# Side-chain replacements in a minibinder against a WbqC-like protein

The target is a bacterial WbqC-like protein.

Target sequence: MKLGIMQPYFLPYIGYFQLLNAVDKYVIYDNIQYTKKGWINRNRILQNGKDLMITIPLEKDSDYLDVKERYLSVGFDKKKLLNQIRESYRKAPYFEQVMPLIERIVNFDDNNLFHYIDNSVREICRYLEINTEIIISSSLGIDHSLKGQDKVIAICKELKATDYYNAIGGQELYSPEEFKKENINLHFISSSPIEYKQFTNEFVPWLSILDVMMFNSLEDIHRILDNYELI

Starting binder sequence: QTAKERYRKQKKEAVKVAREQLKRDREEDGEESSSSDEDVEFSDDKQKKLSKIYGGLTNREILLIVRMMFGNIEV

Computed backbone of the complex, before any changes:
């Protein structure tokens, strides 16, 4: 059984879904501390040939709370966000197919930050035809005080994983030897370079999955999802 | 070693994107107190490993880049 584990990110870069698609089960960390100015509640879309940050505003609270303990701001203007996305992508080739999905995601009626992001990930997986089982970290019968590699190994053992997959960005944090001692094969996904036609000939890289869906057919996205090497 | 070459190129691009984003983040906060930088502290073991790979970057830059490349990293 192949396993991946990651923080919850709103409308993440396609590499997130490459990892999701590569595994049989995927654990989402609801019980991880929220990080300000990261990728949990914000991401980048295309506007006027440049990147534009979109942000899900949060109710003011302690920066030490877990994602599952944080809530959306009462003042979150969902209509304004949707209008911003429409202005950015109205002329995109797959706008009519993608925009209903984005409306469901943005209008999701739950103010809990983790639930809001979890729904968005599941909605996008359904659109992309990714059938991976998504498991919420806090539901696992492990010692949740464990951190880093020890926590990953404990989750792998609880779920009887034989193979653990991590994106290449974390390569130096995990010891293949320590995983092997527990009969777990460690793999790293290295995404191949991704380019596609946006509005102009100047490609803006590292944008949200939203940009990928707006400019690519589902068939082309399936090819992009497989366009990586294992290390 | 094609995959290794791709990783190096992607890492350089990710660093550039992250630095540009952090610059904008600081500009958005620039009308407020400059003491708003969050301390990002890794355990000593993580700090040693990350400094080896990402020398010359702040911990905030490292966190942003590693998570953009979807490394599973806890603060």
């Amino acid at each position: 059984m192949k396993l991946g584990i990651m923080q919850p990110y709103f409308l993440p870069y396609i590499g997130y879904f490459q990892l999701l698609n590569a595994v049989d089960k995927y654990v989402i960390y609801d019980n991880i501390q929220y990080t300000k100015k990261g990728w949990i509640n914000r991401n980048r879309i295309l506007q006027n040939g440049k990147d534009l940050m979109i942000t899900i505003p949060l109710e003011k609270d302690s920066d030490y709370l877990d994602v599952k303990e944080r809530y959306l701001s009462v003042g979150f203007d969902k209509k304004k966000l949707l209008n911003q996305i429409r202005e950015s992508y109205r002329k995109a080739p797959y706008f009519e197919q993608v925009m209903p999905l984005i409306e469901r995601i943005v209008n999701f009626d739950d103010n809990n930050l983790f639930h809001y992001i979890d729904n968005s990930v599941r909605e996008i997986c359904r659109y992309l035809e990714i059938n991976t089982e998504i498991i919420i970290s806090s539901s696992l019968g492990i010692d949740h005080s464990l951190k880093g590699q020890d926590k990953v190994i404990a989750i792998c053992k609880e779920l009887k994983a034989t193979d653990y997959y991590n994106a290449i960005g974390g390569q130096e944090l995990y010891s293949p030897e320590e995983f092997k001692k527990e009969n777990i094969n460690l793999h790293f996904i290295s995404s191949s370079p991704i380019e596609y036609k946006q509005f102009t000939n100047e490609f803006v890289p590292w944008l949200s999955i939203l940009d990928v869906m707006m400019f690519n057919s589902l068939e082309d996205i399936h090819r992009i999802l497989d366009n990586y090497e294992l290390i | 070693q094609t995959a290794k070459e791709r990783y190096r190129k992607q890492k350089k691009e990710a660093v550039k994107v992250a630095r540009e984003q952090l610059k904008r983040d600081r500009e958005e906060d620039g009308e407020e107190s400059s003491s708003s930088d969050e301390d990002v502290e890794f355990s000593d073991d993580k700090q040693k490993k990350l400094s080896k790979i990402y020398g010359g970057l702040t911990n905030r830059e490292i966190l942003l880049i590693v998570r953009m490349m979807f490394g599973n990293i806890e603060v």

All structures and binding outcomes here are computed, and none is measured.

## F70->G and G71->V

Predicted affinity increases with these binder replacements, in the loop after helix 3. F70 fills a site lined by target M6, Y9, P12, Y13, G15 and Y16, whereas glycine only brushes M6 and a few nearby residues. V71 turns glancing contacts into packing against target G169 and G170, whose lack of side chains plausibly leaves room for it. Neither replacement can be credited alone, and the pair becomes the reference.

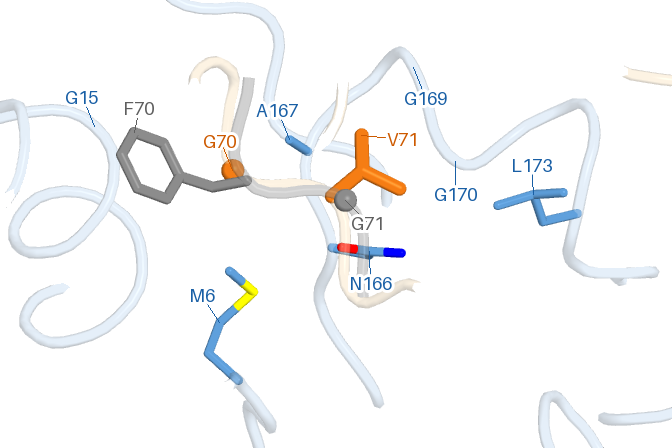
F70->G and G71->V near target M6, G169 and G170, with old side chains gray, new ones orange and target residues blue. Dashes in these pictures mark polar contacts in a single prediction; only those that persist from model to model count as bonds in the text.

## G70->P

This design ranks far worse. Proline lies against target S191 and W206, away from the glycine's neighbors, and binder A14 loses W206. The rigid residue may seat the loop differently in this sequence context. The reference keeps G70.

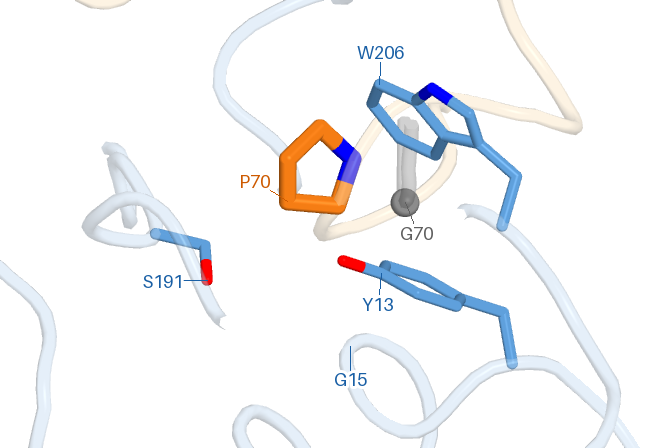
G70->P near target S191 and W206, with the old binder laid onto the new pose.

## I53->H and V71->A

Predicted affinity is about unchanged. Histidine in helix 2 rests against target E172, as isoleucine does. A71 keeps target G169 and exchanges G170 for A167, suggesting that a smaller nonpolar group can serve here. Neither replacement is kept.

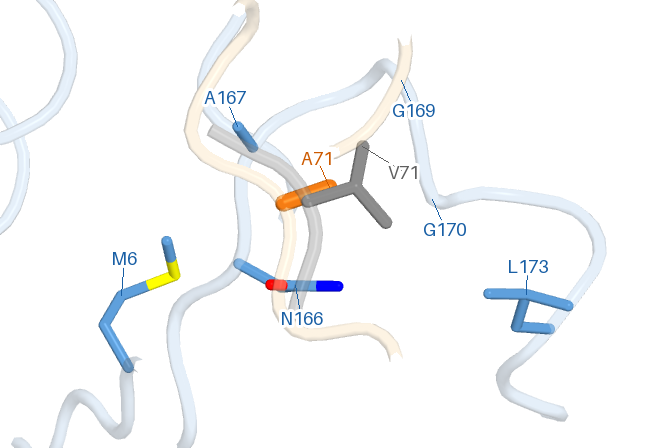
V71->A beside target A167, G169 and G170.

## A14->M, K46->F and R60->K

The design comes out level in the prediction. M14 retains target W206, and F46 adds target G148 to the existing L173 contact. K60 preserves the hydrogen bond to the target's K36 backbone and adds one to that of K37. Binder E13 and V17 lose some packing, perhaps offsetting these gains, and the reference stands.

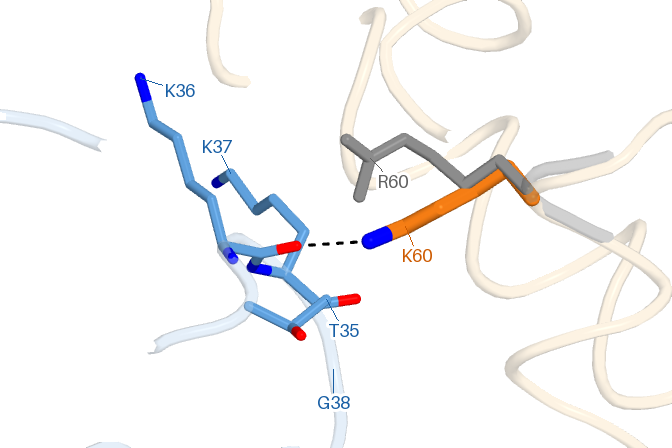
R60->K beside target K36 and K37.

## L63->F

This replacement in helix 3 is predicted to weaken binding. Leucine only grazes target T35, while phenylalanine presses against it, and binder L64 loses target G38. The larger ring may nudge the helix away from this target loop. L63 stays.

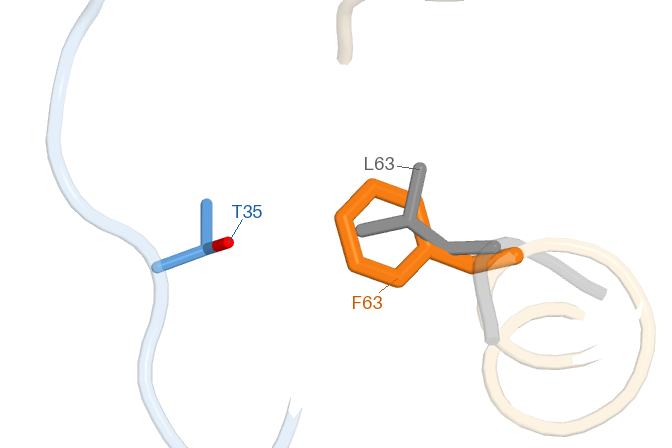
L63->F next to target T35.

## A3->M and V17->E

The pair falls far behind in the prediction, with no reliable placement of the binder. In the reference, these helix 1 residues touch target I231 and W206, respectively. Methionine may crowd the first site, or glutamate may put a charge against the tryptophan ring, but the causes cannot be separated. Both are dropped.

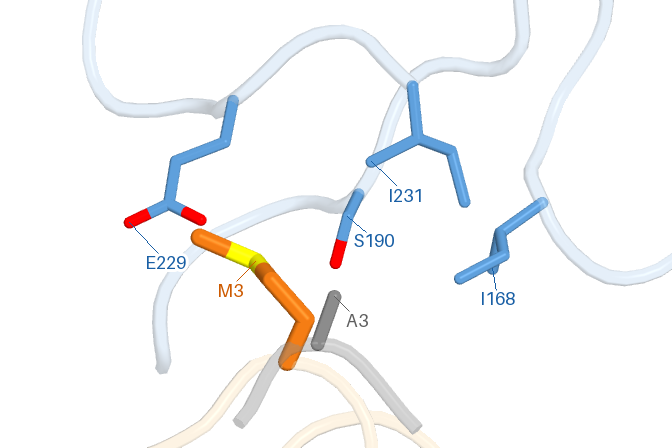
A3->M near target I231 and E229, with the variant laid onto the earlier design's pose.

## R24->K and M68->F

Predicted affinity decreases sharply. K24 keeps the salt bridge to target D51 and avoids arginine's close approach to the like-charged target R44. M68 touches both W39 and W206 of the target, but F68 reaches only W206, and binder E13 loses its hydrogen bond to that residue. A rigid ring may fit here less well than flexible methionine, although lysine could also contribute. The reference is unchanged.

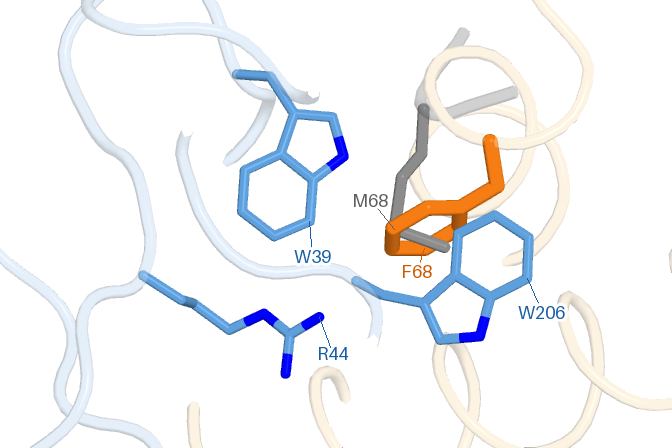
M68->F near target W39 and W206.

## R6->D, Q10->S and K49->F

This design ranks far worse, and its binding position is uncertain. In the reference, R6 forms a salt bridge with target E229, Q10 hydrogen-bonds to the target's S191 backbone, and K49 skims target E172. Aspartate would face a like charge and serine may be too short, though neither explanation is isolated. All three are discarded.

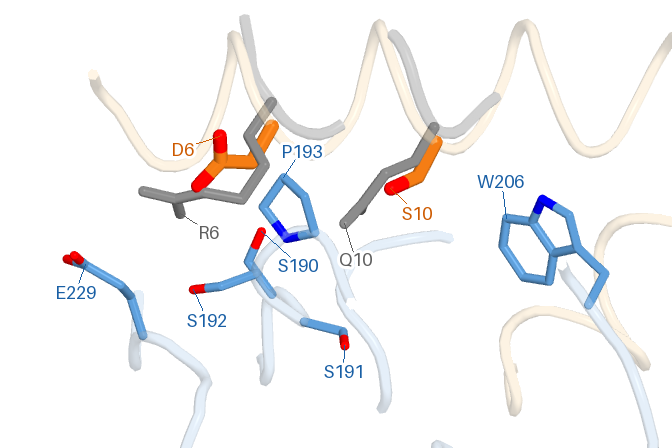
R6->D and Q10->S near target S191, W206 and E229.

## R6->K

The prediction shows little difference. Lysine gives up arginine's hydrogen bond to target S190 and its packing against S192 and P193, but retains the E229 salt bridge. This suggests that positive charge matters more here than the additional contacts. The reference keeps R6.

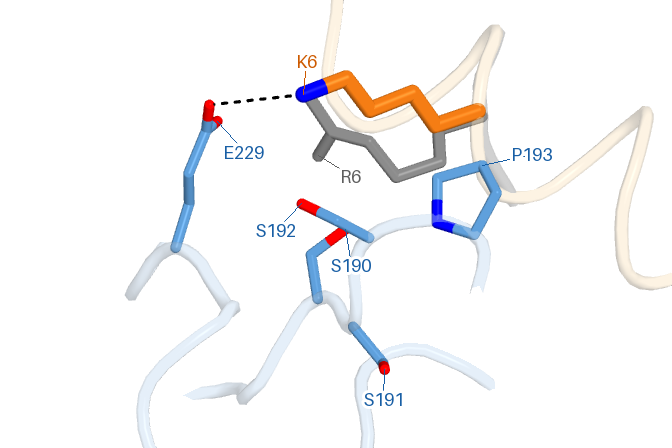
R6->K near target S190 and E229.

## R67->Q

Glutamine comes out ahead in the prediction. Like arginine, it touches target Y9 and hydrogen-bonds to T35. It loses target Q7 but gains both packing and a backbone hydrogen bond at target W39, which binder Q21 now also reaches. The shorter, neutral amide appears to suit this loop, even though binder A14 and V17 lose W206. This design becomes the reference.

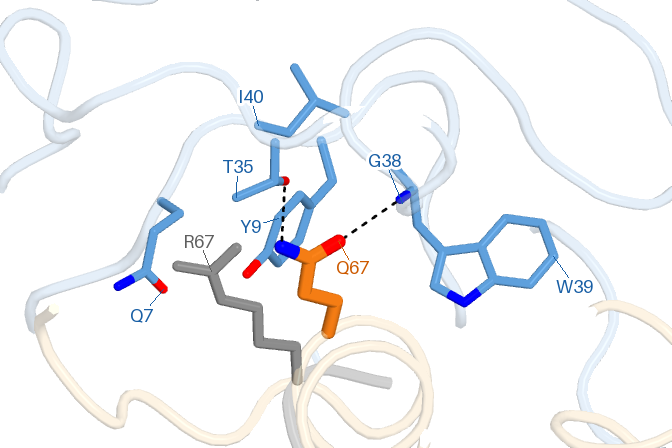
R67->Q among target Y9, T35 and W39.

## V71->T

Predicted affinity decreases. Valine contacts target A167 and G169, while threonine retains only G169, and binder Y54 loses its hydrogen bond to the G169 backbone. The side chains are similar in shape, so the likely cost is a hydroxyl in a spot that favors nonpolar groups. V71 stays.

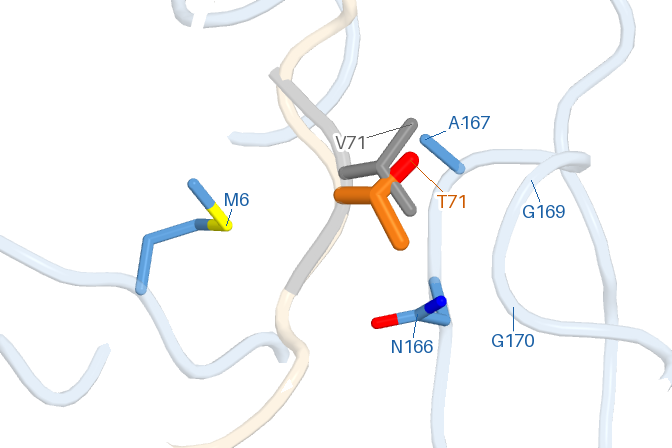
V71->T beside target A167 and G169.

## E38->S

The design ranks about the same. Neither residue at this binder loop position makes a lasting contact with the target, which probably explains the indifference. The replacement is not adopted.

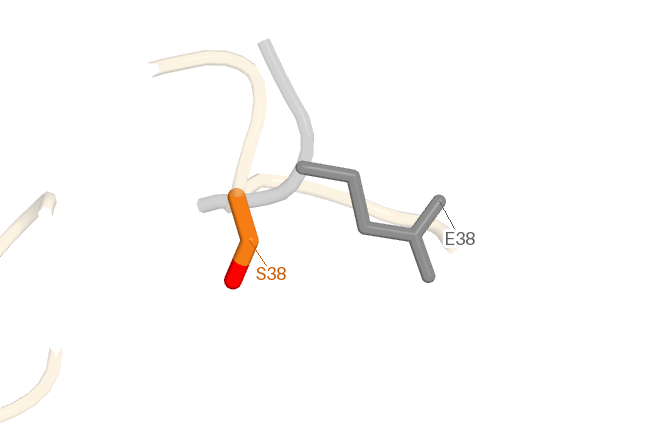
E38->S, with no target residue close enough to be drawn.

## G70->F and V71->F

Together these are predicted to weaken binding. F70 again fills the site around target M6, Y9 and Y16, but F71 loses target A167. In helix 2, binder L50 and K52 lose target L173 and E172. Adjacent rings may be too bulky to let the rest of the binder settle, and both are rejected.

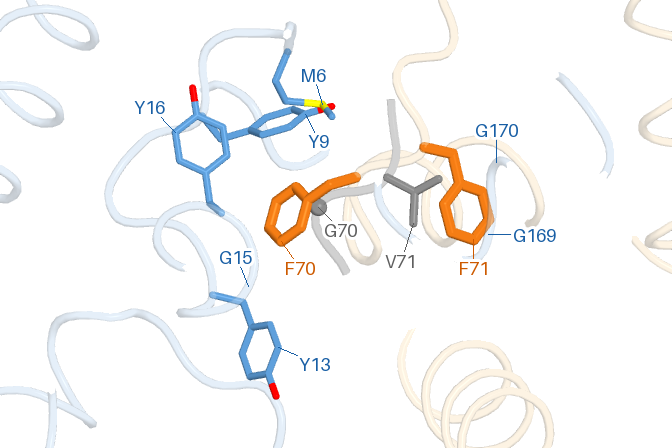
G70->F and V71->F near target M6, Y9, Y16 and G169.

## Q21->M and D29->W

This pair ranks worse. M21 keeps target W39 and M53 and adds R44. W29 lies against target K37 but cannot form aspartate's salt bridge with it. Losing that charge pair plausibly outweighs the added packing, though methionine's share is unknown. The reference stands.

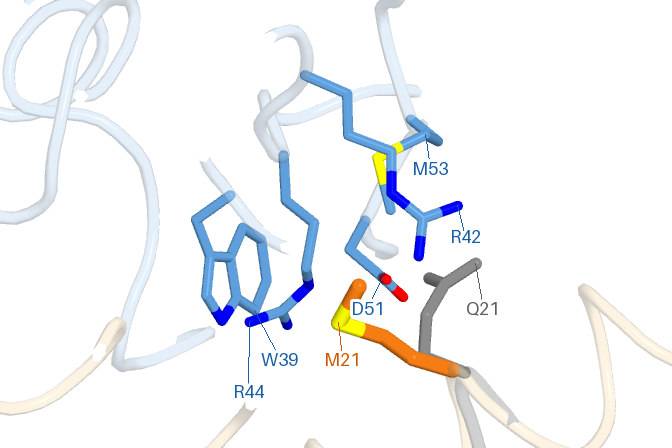
Q21->M near target W39, R44 and M53.

## I53->L and Y54->T

The design comes out far behind in the prediction. L53 still touches target E172, whereas T54 loses tyrosine's hydrogen bond to the target's G169 backbone and makes no persistent contact. Position 53 accepts histidine in an earlier design, so the loss of tyrosine's reach and bulk is the likelier cause. Neither replacement is kept.

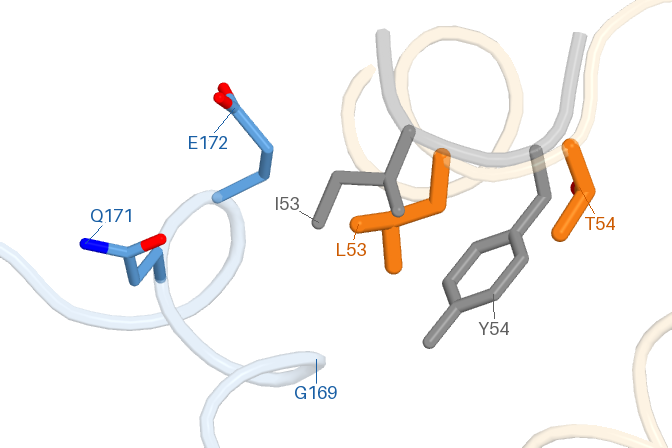
I53->L and Y54->T near target G169 and E172.

## Y7->F, E38->S and G70->P

Predicted affinity increases, and this design becomes the reference. F7 keeps tyrosine's contacts with target I168 and G169, while S38 only brushes target D63. P70 now nestles against target M6, Y9, G15 and Y16, where glycine offers little contact, and binder I53 gains target G170.

Proline thus occupies a different site than in the earlier G70->P design, which ranks far worse. Q67, F7 or S38 may help it settle there, but the contacts do not show which. The gain belongs to the combination.

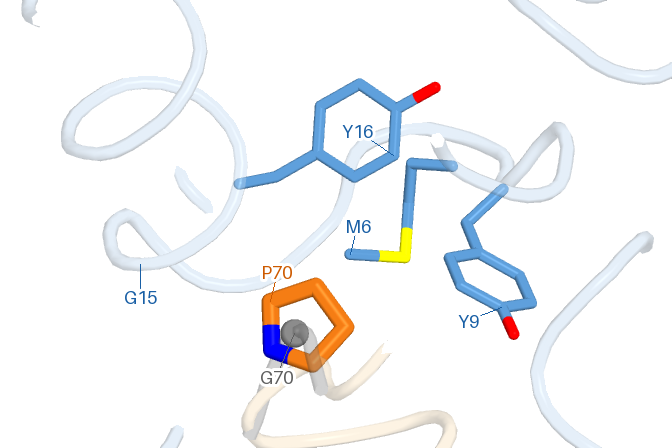
G70->P among target M6, Y9, G15 and Y16.

## The resulting design

The last reference is the best overall. It ranks far better than the starting binder and has a confidently predicted interface. Relative to the start, it carries Y7->F, E38->S, R67->Q, F70->P and G71->V.

Final binder sequence: QTAKERFRKQKKEAVKVAREQLKRDREEDGEESSSSDSDVEFSDDKQKKLSKIYGGLTNREILLIVQMMPVNIEV

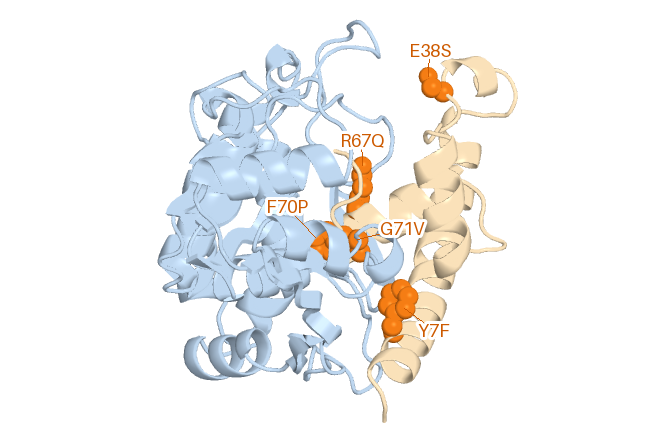
The final complex, with the target pale blue, the binder pale orange and side chains that differ from the start as orange spheres.

## What this target wants

The predictions favor compact residues in the binder's C-terminal loop. Position 71 suits a small nonpolar side chain against target G169. Proline at 70 fits beside target M6, Y9, G15 and Y16, but is favored only alongside F7, S38 and Q67. N72, never varied, hydrogen-bonds to target I5, Q7, Y164, N166 and Y174.

In helix 3, the predictions favor glutamine at 67 for target T35 and W39, leucine at 63, and probably methionine at 68 against W206. In helix 2, Y54 appears worth keeping for its reach to the target's G169 backbone.

In helix 1, the favored pattern is a positive charge at 6 for target E229, an aromatic ring at 7 against I168, and Q10 for the S191 backbone. A3 and V17 supply nonpolar contacts, while R24, D25 and D29 pair with target D51, R42 and K37. Most of this pattern rests on modelled contacts and combined replacements.

The predictions disfavor threonine at 71, phenylalanine at 63 and paired rings at 70 and 71. Designs that remove the charge pairs at 6 or 29, shorten Y54, put a ring at 68, or combine M3 with E17 also fall behind. Added bulk often brings new contacts on this target without improving predicted affinity.